Scientist: A phenylalanine, the only one in the binding site, sits among the helices of our target, a PqqD family protein from Eubacteriales. The binder is a nanobody, numbered sequentially rather than by an antibody scheme.

Target: MKYKIKEGFVVRTVAAQTVAVPVGKRTTELHGVITLNESGCILWKALEKGMDIEQLTALLVEQYEVEPDQAKKDVENFLESLREQKVLL

Starting nanobody: DVQLVESGGGLVQPGGSLRLSCAASGRSVSSSIMGWFRQAPGKEREFVVAIDEDGNSFDAVSLEGRFTISRDNAKNTVYLQINSLRPEDTAVYYCASMQPTGGPKPGMTVWRYYWGQGTLVTVSS

This is the structural model for those sequences.
């Protein structure tokens, strides 16, 4: 199953922090902003294109030399956090 | 509880400049992400500019750098400098304090807005 972030964010990176600001229709669903660390930004950008859990896990394993089982947990938790904020399609 | 009071709005001529103030109480402006938003008649509230806890600022690209946020920690106040004012900048301008919500999340922090009541800027010939 592929996951994708809804449209309607202005995304800016300053230093090592990325901020996603909802605009337009997203402002009725997300009443705030999301800040992303380096790994979160990688996952967010991949999700803008649409990816499944295996693809997202591979991105983290390739970038951080993390154990695959831990990377999968981090991806699943990240997706659940996005789902809670109603920002996934 | 954070409370935000905007001031400095008014009627200005095209091409002019204006500085808005947002006095905060209840929390330090340096311990949160602070921002300015605006809402023109008949439109949705839109992002203008923000400043993070470390003093780094970021803006909406479409505003061509005409909007600058600054912070005075001693006065617990945030400012919006608006230059080269145009009629389309007419809007109610809102100060926002962004506070983190919930516990730690992998890779992200979710922030919620706390709003002031707004100050009206009208740009007319």
């Amino acid at each position: 199953m592929k996951y994708k972030i809804k449209e309607g964010f202005v995304v800016r990176t300053v230093a090592a922090q990325t901020v996603a600001v909802p605009v337009g229709k997203r402002t009725t669903e997300l009443h705030g902003v999301i800040t992303l660390n380096e790994s979160g930004c990688i996952l967010w950008k991949a999700l803008e294109k649409g990816m499944d859990i295996e693809q997202l896990t591979a991105l983290l394993v390739e970038q951080y030399e993390v154990e695959p089982d831990q990377a999968k947990k981090d991806v699943e938790n990240f997706l659940e956090s996005l789902r809670e904020q109603k920002v996934l399609l | 509880d954070v409370q935000l009071v905007e001031s400095g709005g008014g009627l200005v001529q095209p091409g002019g400049s204006l500085r808005l103030s947002c006095a905060a109480s209840g929390r330090s402006v340096s311990s949160s992400i602070m921002g300015w938003f605006r809402q023109a008649p008949g439109k949705e509230r839109e992002f203008v500019v923000a400043i993070d806890e470390d003093g780094n600022s970021f803006d909406a690209v479409s505003l061509e750098g005409r909007f600058t946020i600054s912070r005075d920690n001693a006065k617990n106040t945030v400012y919006l400098q608006i230059n080269s004012l145009r009629p389309e900048d007419t809007a109610v301008y809102y100060c926002a304090s962004m506070q983190p919500t919930g516990g730690p999340k992998p890779g992200m922090t979710v922030w919620r807005y706390y709003w002031g009541q707004g100050t009206l800027v009208t740009v007319s010939s």

How do they meet?

Colleague: All structures and binding effects here are computer predictions, not laboratory measurements. The nanobody's CDR3 loop forms backbone hydrogen bonds with target H31, V33, T35 and N37, while its M108 rests against that phenylalanine, F78. CDR2 and the framework cover the target's strand residues R12, V14, V19 and V21.

Scientist: Would a candidate with D52T in CDR2, plus M98Y and T101V in CDR3, be preferred over the starting design?

Colleague: No, the starting design is predicted to bind better. Y98 adds target G32 to methionine's contact with V33, but the binder's Y113 loses V33, so the rings may compete. Position 52 still only grazes target Q17, and 101 has no stable partner.

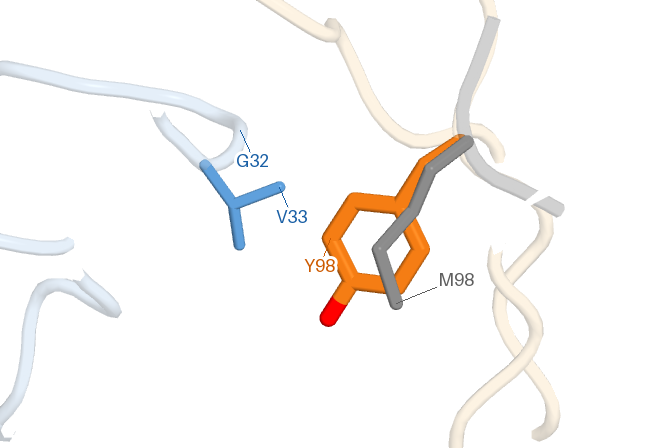
M98Y beside target G32 and V33, with the old side chain gray, the new one orange and target residues blue. Dashes in these pictures mark polar contacts in a single prediction; the description keeps to bonds found in a majority of the models.

Scientist: Does binding get worse or better with K105F, R112L and Y113T in CDR3?

Colleague: Much worse, the prediction says. The candidate has no reliable placement. It gives up the lysine's salt bridge to target E84, the arginine's hydrogen bond to Q85 and the tyrosine ring lying over H31, G32 and V33. Any of these could matter.

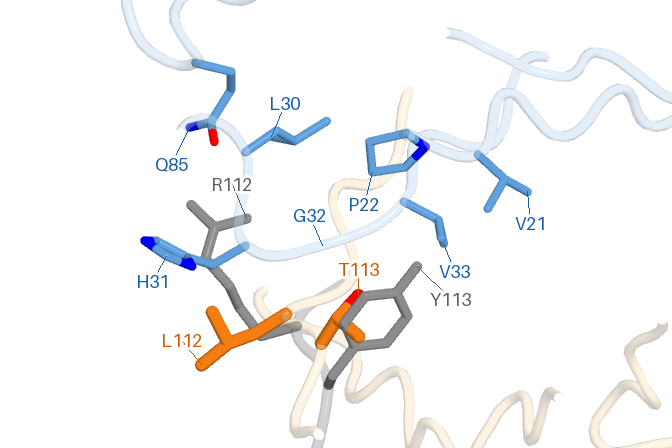
Y113T and R112L near target H31, G32, V33 and Q85.

Scientist: Hypothetically, would F58G and D59N in CDR2, with T109P in CDR3, weaken or strengthen binding?

Colleague: Weaken it greatly, by prediction, leaving no dependable arrangement. Glycine removes the ring covering target R12, V14 and V19. Proline lacks an amide hydrogen, which could disrupt the backbone pairing of 109 with target T35. Position 59 had bonded to target R12 through its backbone.

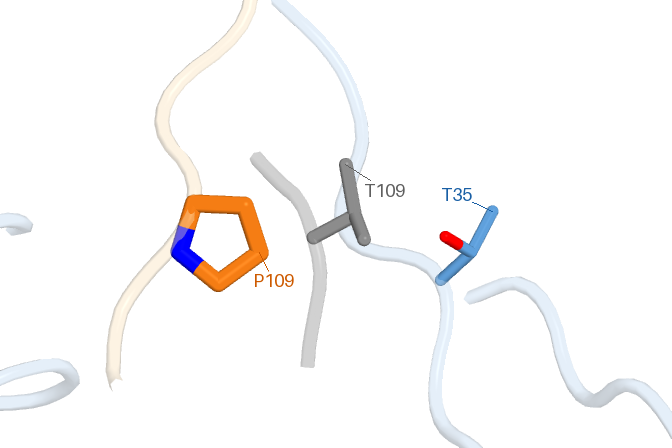
T109P near target T35, with the variant overlaid on the earlier pose.

Scientist: Describe the change in predicted affinity from D52L, P106F and Y113D.

Colleague: It rises sharply, making this the best design so far. L52 reaches the hydrophobic target residues V14 and V19. Where proline met only target N77, F106 fills a pocket of S39, L43, L60, D74, N77 and F78, and its backbone bonds to N77. D113 gives up target V33 but adds a hydrogen bond to G32's backbone. All three carry forward, their separate contributions unresolved.

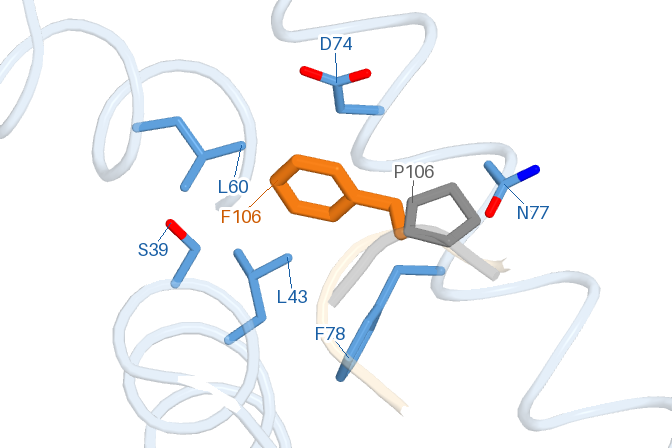
P106F among target S39, L43, L60, D74, N77 and F78.

Scientist: Does a candidate with P104G, K105R and F106P in CDR3 retain less affinity than the best design so far?

Colleague: No, it is expected to retain about the same, so nothing is adopted. P106 leaves the pocket, and G104 loses proline's faint touch on target N77. R105 keeps the salt bridge to target E84 and adds a hydrogen bond to S81, while the binder's M108 gains target L36. Either these compensate, or the ring matters less than its contacts suggest.

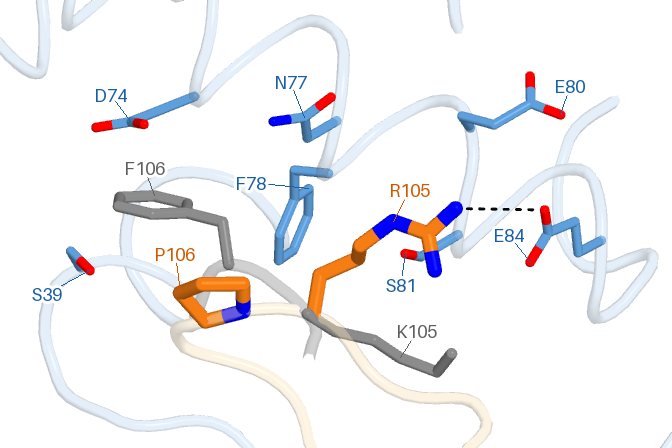
F106P and K105R near target N77, F78, S81 and E84.

Scientist: Would D113L alone be preferred over the best design so far?

Colleague: No, the aspartate version is predicted to bind better. Leucine keeps the backbone bond to target H31, but loses the packing against it and cannot hydrogen-bond to G32's backbone. This spot seems to favor a polar acceptor over a greasy side chain.

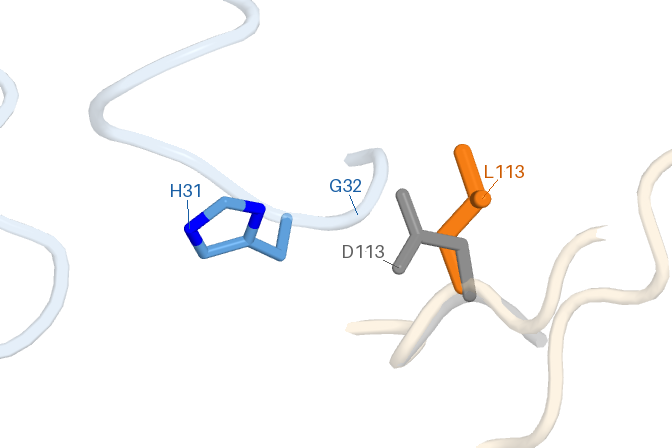
D113L beside target H31 and G32.

Scientist: Is binding worse or better with F58Y, D59S and V110Y?

Colleague: Far worse in the prediction, with no convincing fit. Tyrosine adds a hydroxyl where F58 lies on target R12, V14, V19 and V21, and considerable bulk where CDR3's V110 meets target Q85. Either might fit badly; D59 was only brushing target R12.

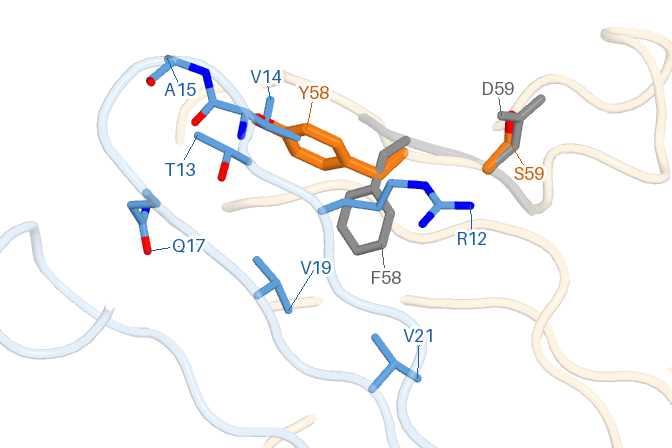
F58Y and D59S near target R12, V14, V19 and V21, with the variant overlaid on the earlier pose.

Scientist: Would L52V, F106P and G107K make this a worse binder or a better one?

Colleague: A much worse one, as modelled. The shorter V52 loses target V19, and the binder's F58 slips off V14 and V21. Proline occupies the pocket this time but loses target N77, while K107 keeps the backbone pairing with N37. Since F106P was tolerated earlier, I suspect the loosened CDR2 patch or strain from replacing glycine.

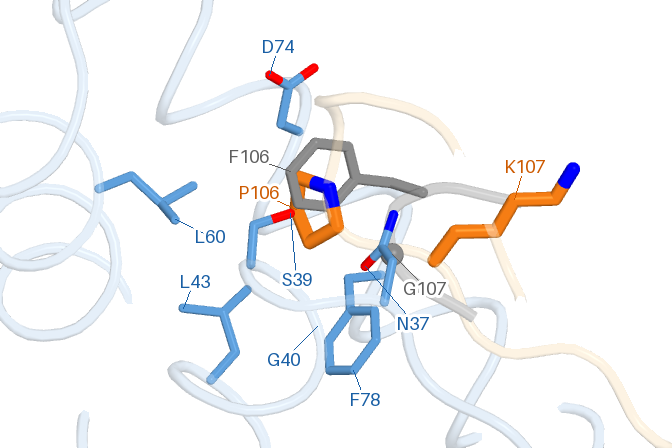
F106P and G107K near target N37, S39, L43 and F78.

Scientist: What happens to predicted affinity with P104F?

Colleague: It rises, and this becomes the best design so far. Proline hardly reached target N77, whereas phenylalanine lies against it, and the binder's M98 picks up target G32. The broad ring probably covers more of the helix surface, though removing proline may also relax the loop.

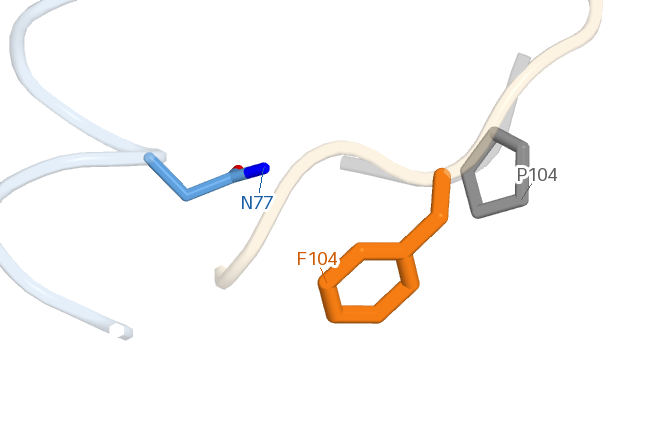
P104F beside target N77.

Scientist: Is less affinity retained with N56V in CDR2, plus K105E and T109Q?

Colleague: Yes, less is predicted. V56 still meets target V14, and Q109 still pairs with T35's backbone. But E105 loses target S81, and the binder's F106 loses its bond to N77. A negative charge near target E84 is a plausible cause, though it isn't tested alone.

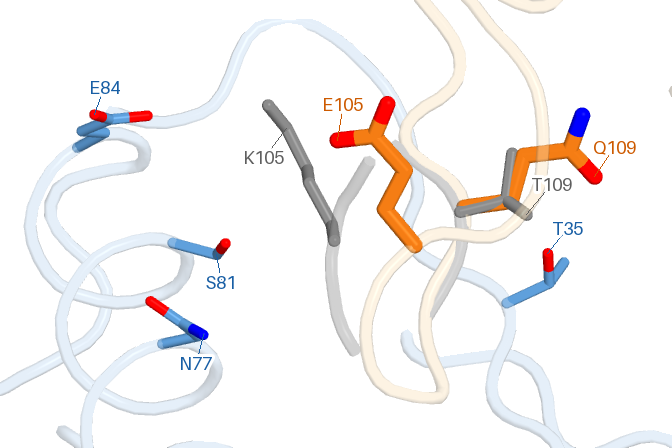
T109Q and K105E near target T35, N77, S81 and E84.

Scientist: Would the candidate with F106Q, M108I and R112T be preferred?

Colleague: No, the best design so far is predicted to bind far better; this one has no trustworthy pose. Flexible M108 had nestled among target I34, F78, S81 and L82, where branched isoleucine may not fit. The pocket ring goes too, which clouds the cause. R112 was only skimming target H31 and G32.

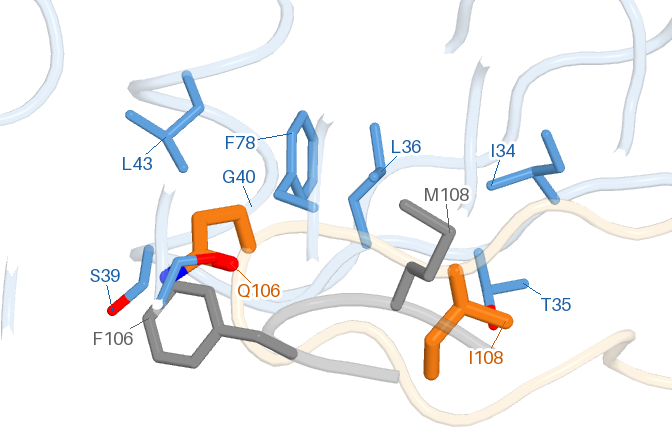
F106Q and M108I near target I34, L36, L43 and F78, with the variant overlaid on the earlier pose.

Scientist: Does binding get worse or better with V110I?

Colleague: Most likely neither, according to the prediction, so valine stays. Both side chains lean on target Q85, and the extra carbon finds no new partner.

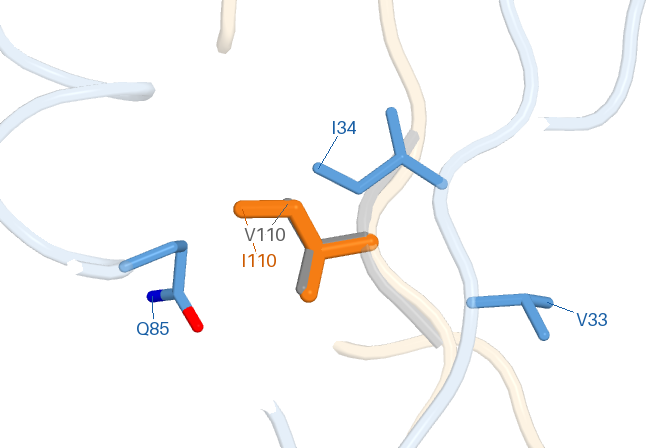
V110I near target V33, I34 and Q85.

Scientist: Suppose we make F58I, F104Y and F106V. Worse or better?

Colleague: Predicted to be far worse, with no credible binding position. Smaller, branched side chains replace the rings on the target's strands and in its helical pocket, while the ring on target N77 gains a hydroxyl. Position 106 has tolerated a smaller residue before, which points tentatively toward 58.

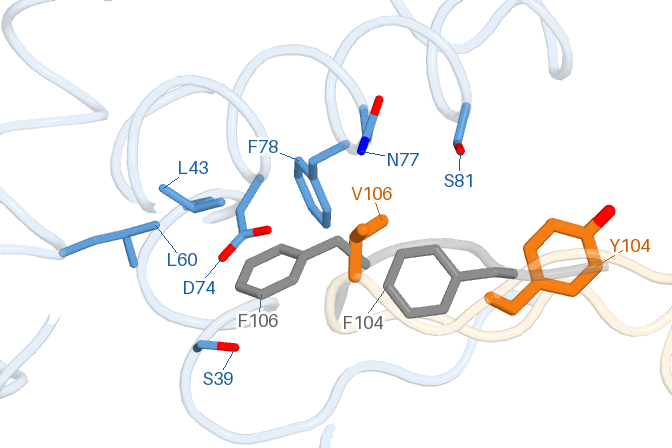
F106V and F104Y near target L43, L60, N77 and F78.

Scientist: Describe the predicted effect of I33F in CDR1, with F58R and F104Y.

Colleague: Affinity is predicted to fall steeply. The binder's F33 now reaches target V19 and V33, and Y104 keeps N77. But R58 only grazes target V14, and the binder's L52 and N56 both lose that valine. Arginine seems ill suited to a hydrophobic patch beside the target's positive R12.

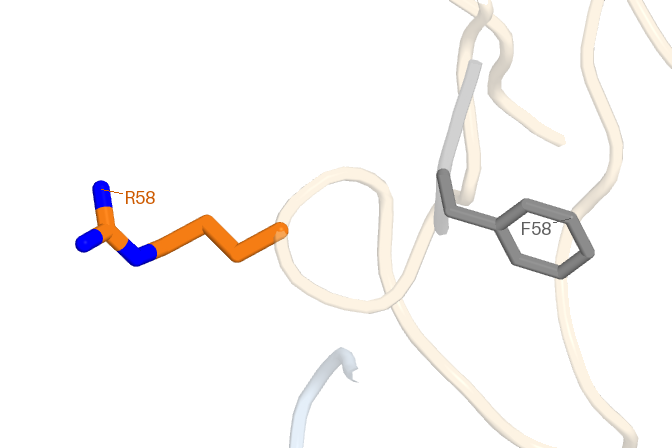
F58R, with the old binder overlaid on the new pose and no target residue close enough to draw.

Scientist: Does combining L52T, M98Y and V110I leave less affinity?

Colleague: No, it is predicted to hold more, and becomes the best design so far. I110 now touches target I34 as well as Q85, the binder's R112 regains its bond to Q85, and framework F47 adds target V10. Y98 covers target G32 and V33 as methionine did, while T52 loosens on V14 and V19. V110I alone was neutral, and T52 and Y98 appeared in an earlier losing candidate, so context apparently matters.

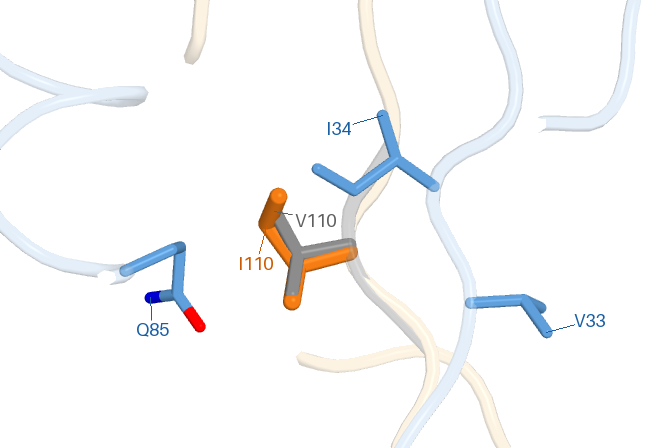
V110I beside target V33, I34 and Q85.

Scientist: Would F106N be preferred over the best design so far?

Colleague: No, neither is predicted to bind better, so phenylalanine stays. Asparagine gives up most of the pocket but keeps target N77 and hydrogen-bonds to S81, while the binder's F104 gains target N37. Polar contact at the rim can apparently stand in for burial.

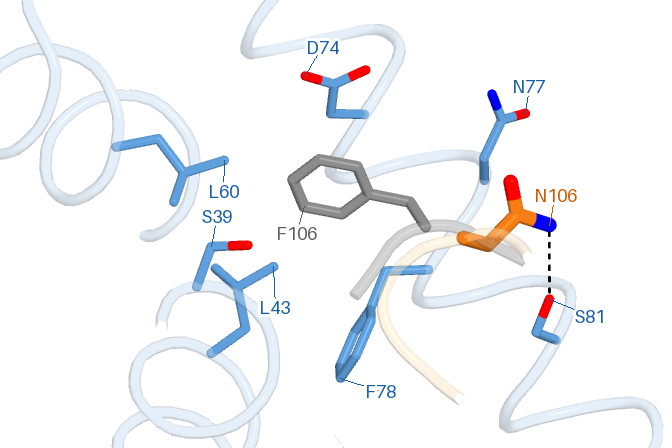
F106N near target L43, N77, F78 and S81.

Scientist: Do I33T, G107D and D113Y make binding worse or better?

Colleague: Far worse, computationally, and the placement becomes unreliable. D113Y removes the aspartate bonded to target G32, although the starting design bound in the model with tyrosine there. G107D may strain the backbone that pairs with target N37. The binder's I33 had little contact to lose.

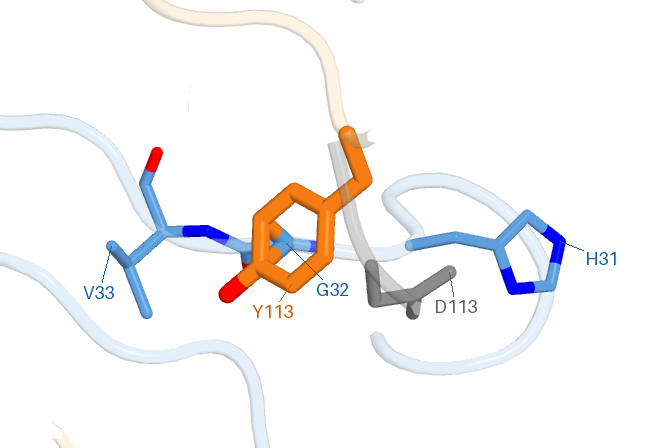
D113Y near target H31, G32 and V33.

Scientist: Hypothetically, would S57V in CDR2 hurt or help?

Colleague: It is predicted to hurt badly. Both serine and valine scarcely touch target V14, so direct contact doesn't explain it. The binder's neighboring F58 leaves target V21 and picks up T13 and Q17, suggesting that the loop shifts.

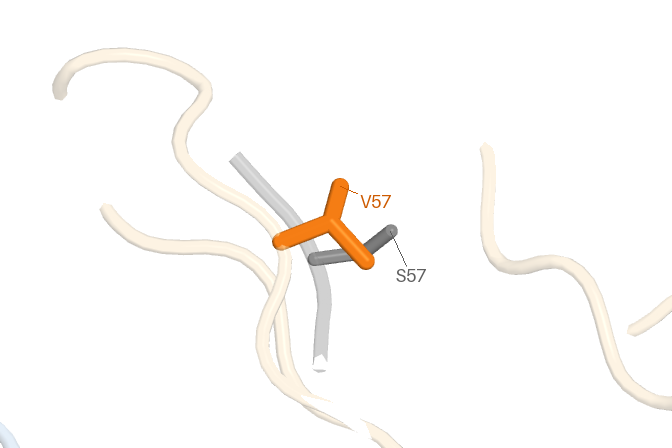
S57V, with no target residue close enough to draw.

Scientist: How does predicted affinity change with F106M, I110V and R112T?

Colleague: It falls. M106 keeps only target D74 and F78, V110 loses I34, and T112 cannot maintain the hydrogen bond to Q85. The binder's K105 also leaves target S81. These losses may add up.

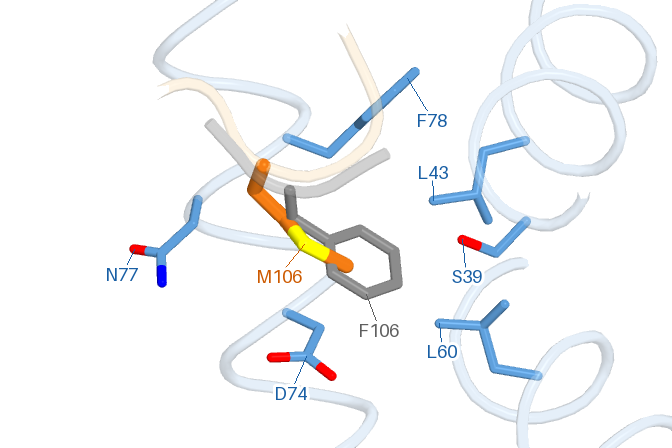
F106M among target L43, L60, D74, N77 and F78.

Scientist: Which design is best overall?

Colleague: The one carrying D52T, M98Y, P104F, P106F, V110I and Y113D. It has a confidently modelled interface and is predicted to bind far better than the start.

Final nanobody: DVQLVESGGGLVQPGGSLRLSCAASGRSVSSSIMGWFRQAPGKEREFVVAITEDGNSFDAVSLEGRFTISRDNAKNTVYLQINSLRPEDTAVYYCASYQPTGGFKFGMTIWRDYWGQGTLVTVSS

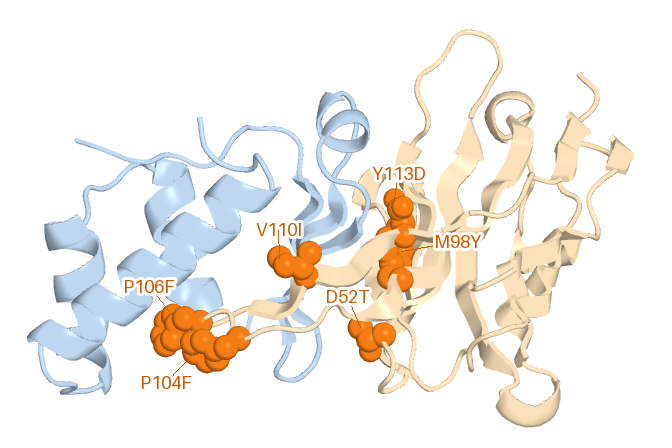
The whole final complex, target pale blue and binder pale orange, with side chains that differ from the start as orange spheres.

Scientist: So what does this target want from a binder?

Colleague: The predictions favor a CDR3 whose backbone pairs with target H31, V33, T35 and N37 through binder positions 113, 111, 109 and 107. Along it, they favor aspartate at 113 to bond with target G32 and phenylalanine at 104 against N77. The best design also keeps W111 over target V33 and T35, M108 against F78 and L82, and I110 and R112 at Q85. The pocket beside target F78 accepts phenylalanine at 106, but asparagine at its rim does about as well.

On the target's strands, the predictions favor phenylalanine at binder position 58 over V14, V19 and V21, with serine beside it at 57. Avoid valine at 57 and leucine at 113, each unfavorable alone. With less certainty, because these came in groups, avoid replacing F58, G107 or M108, putting proline at 109, or placing a negative charge at 105 near the target's E84.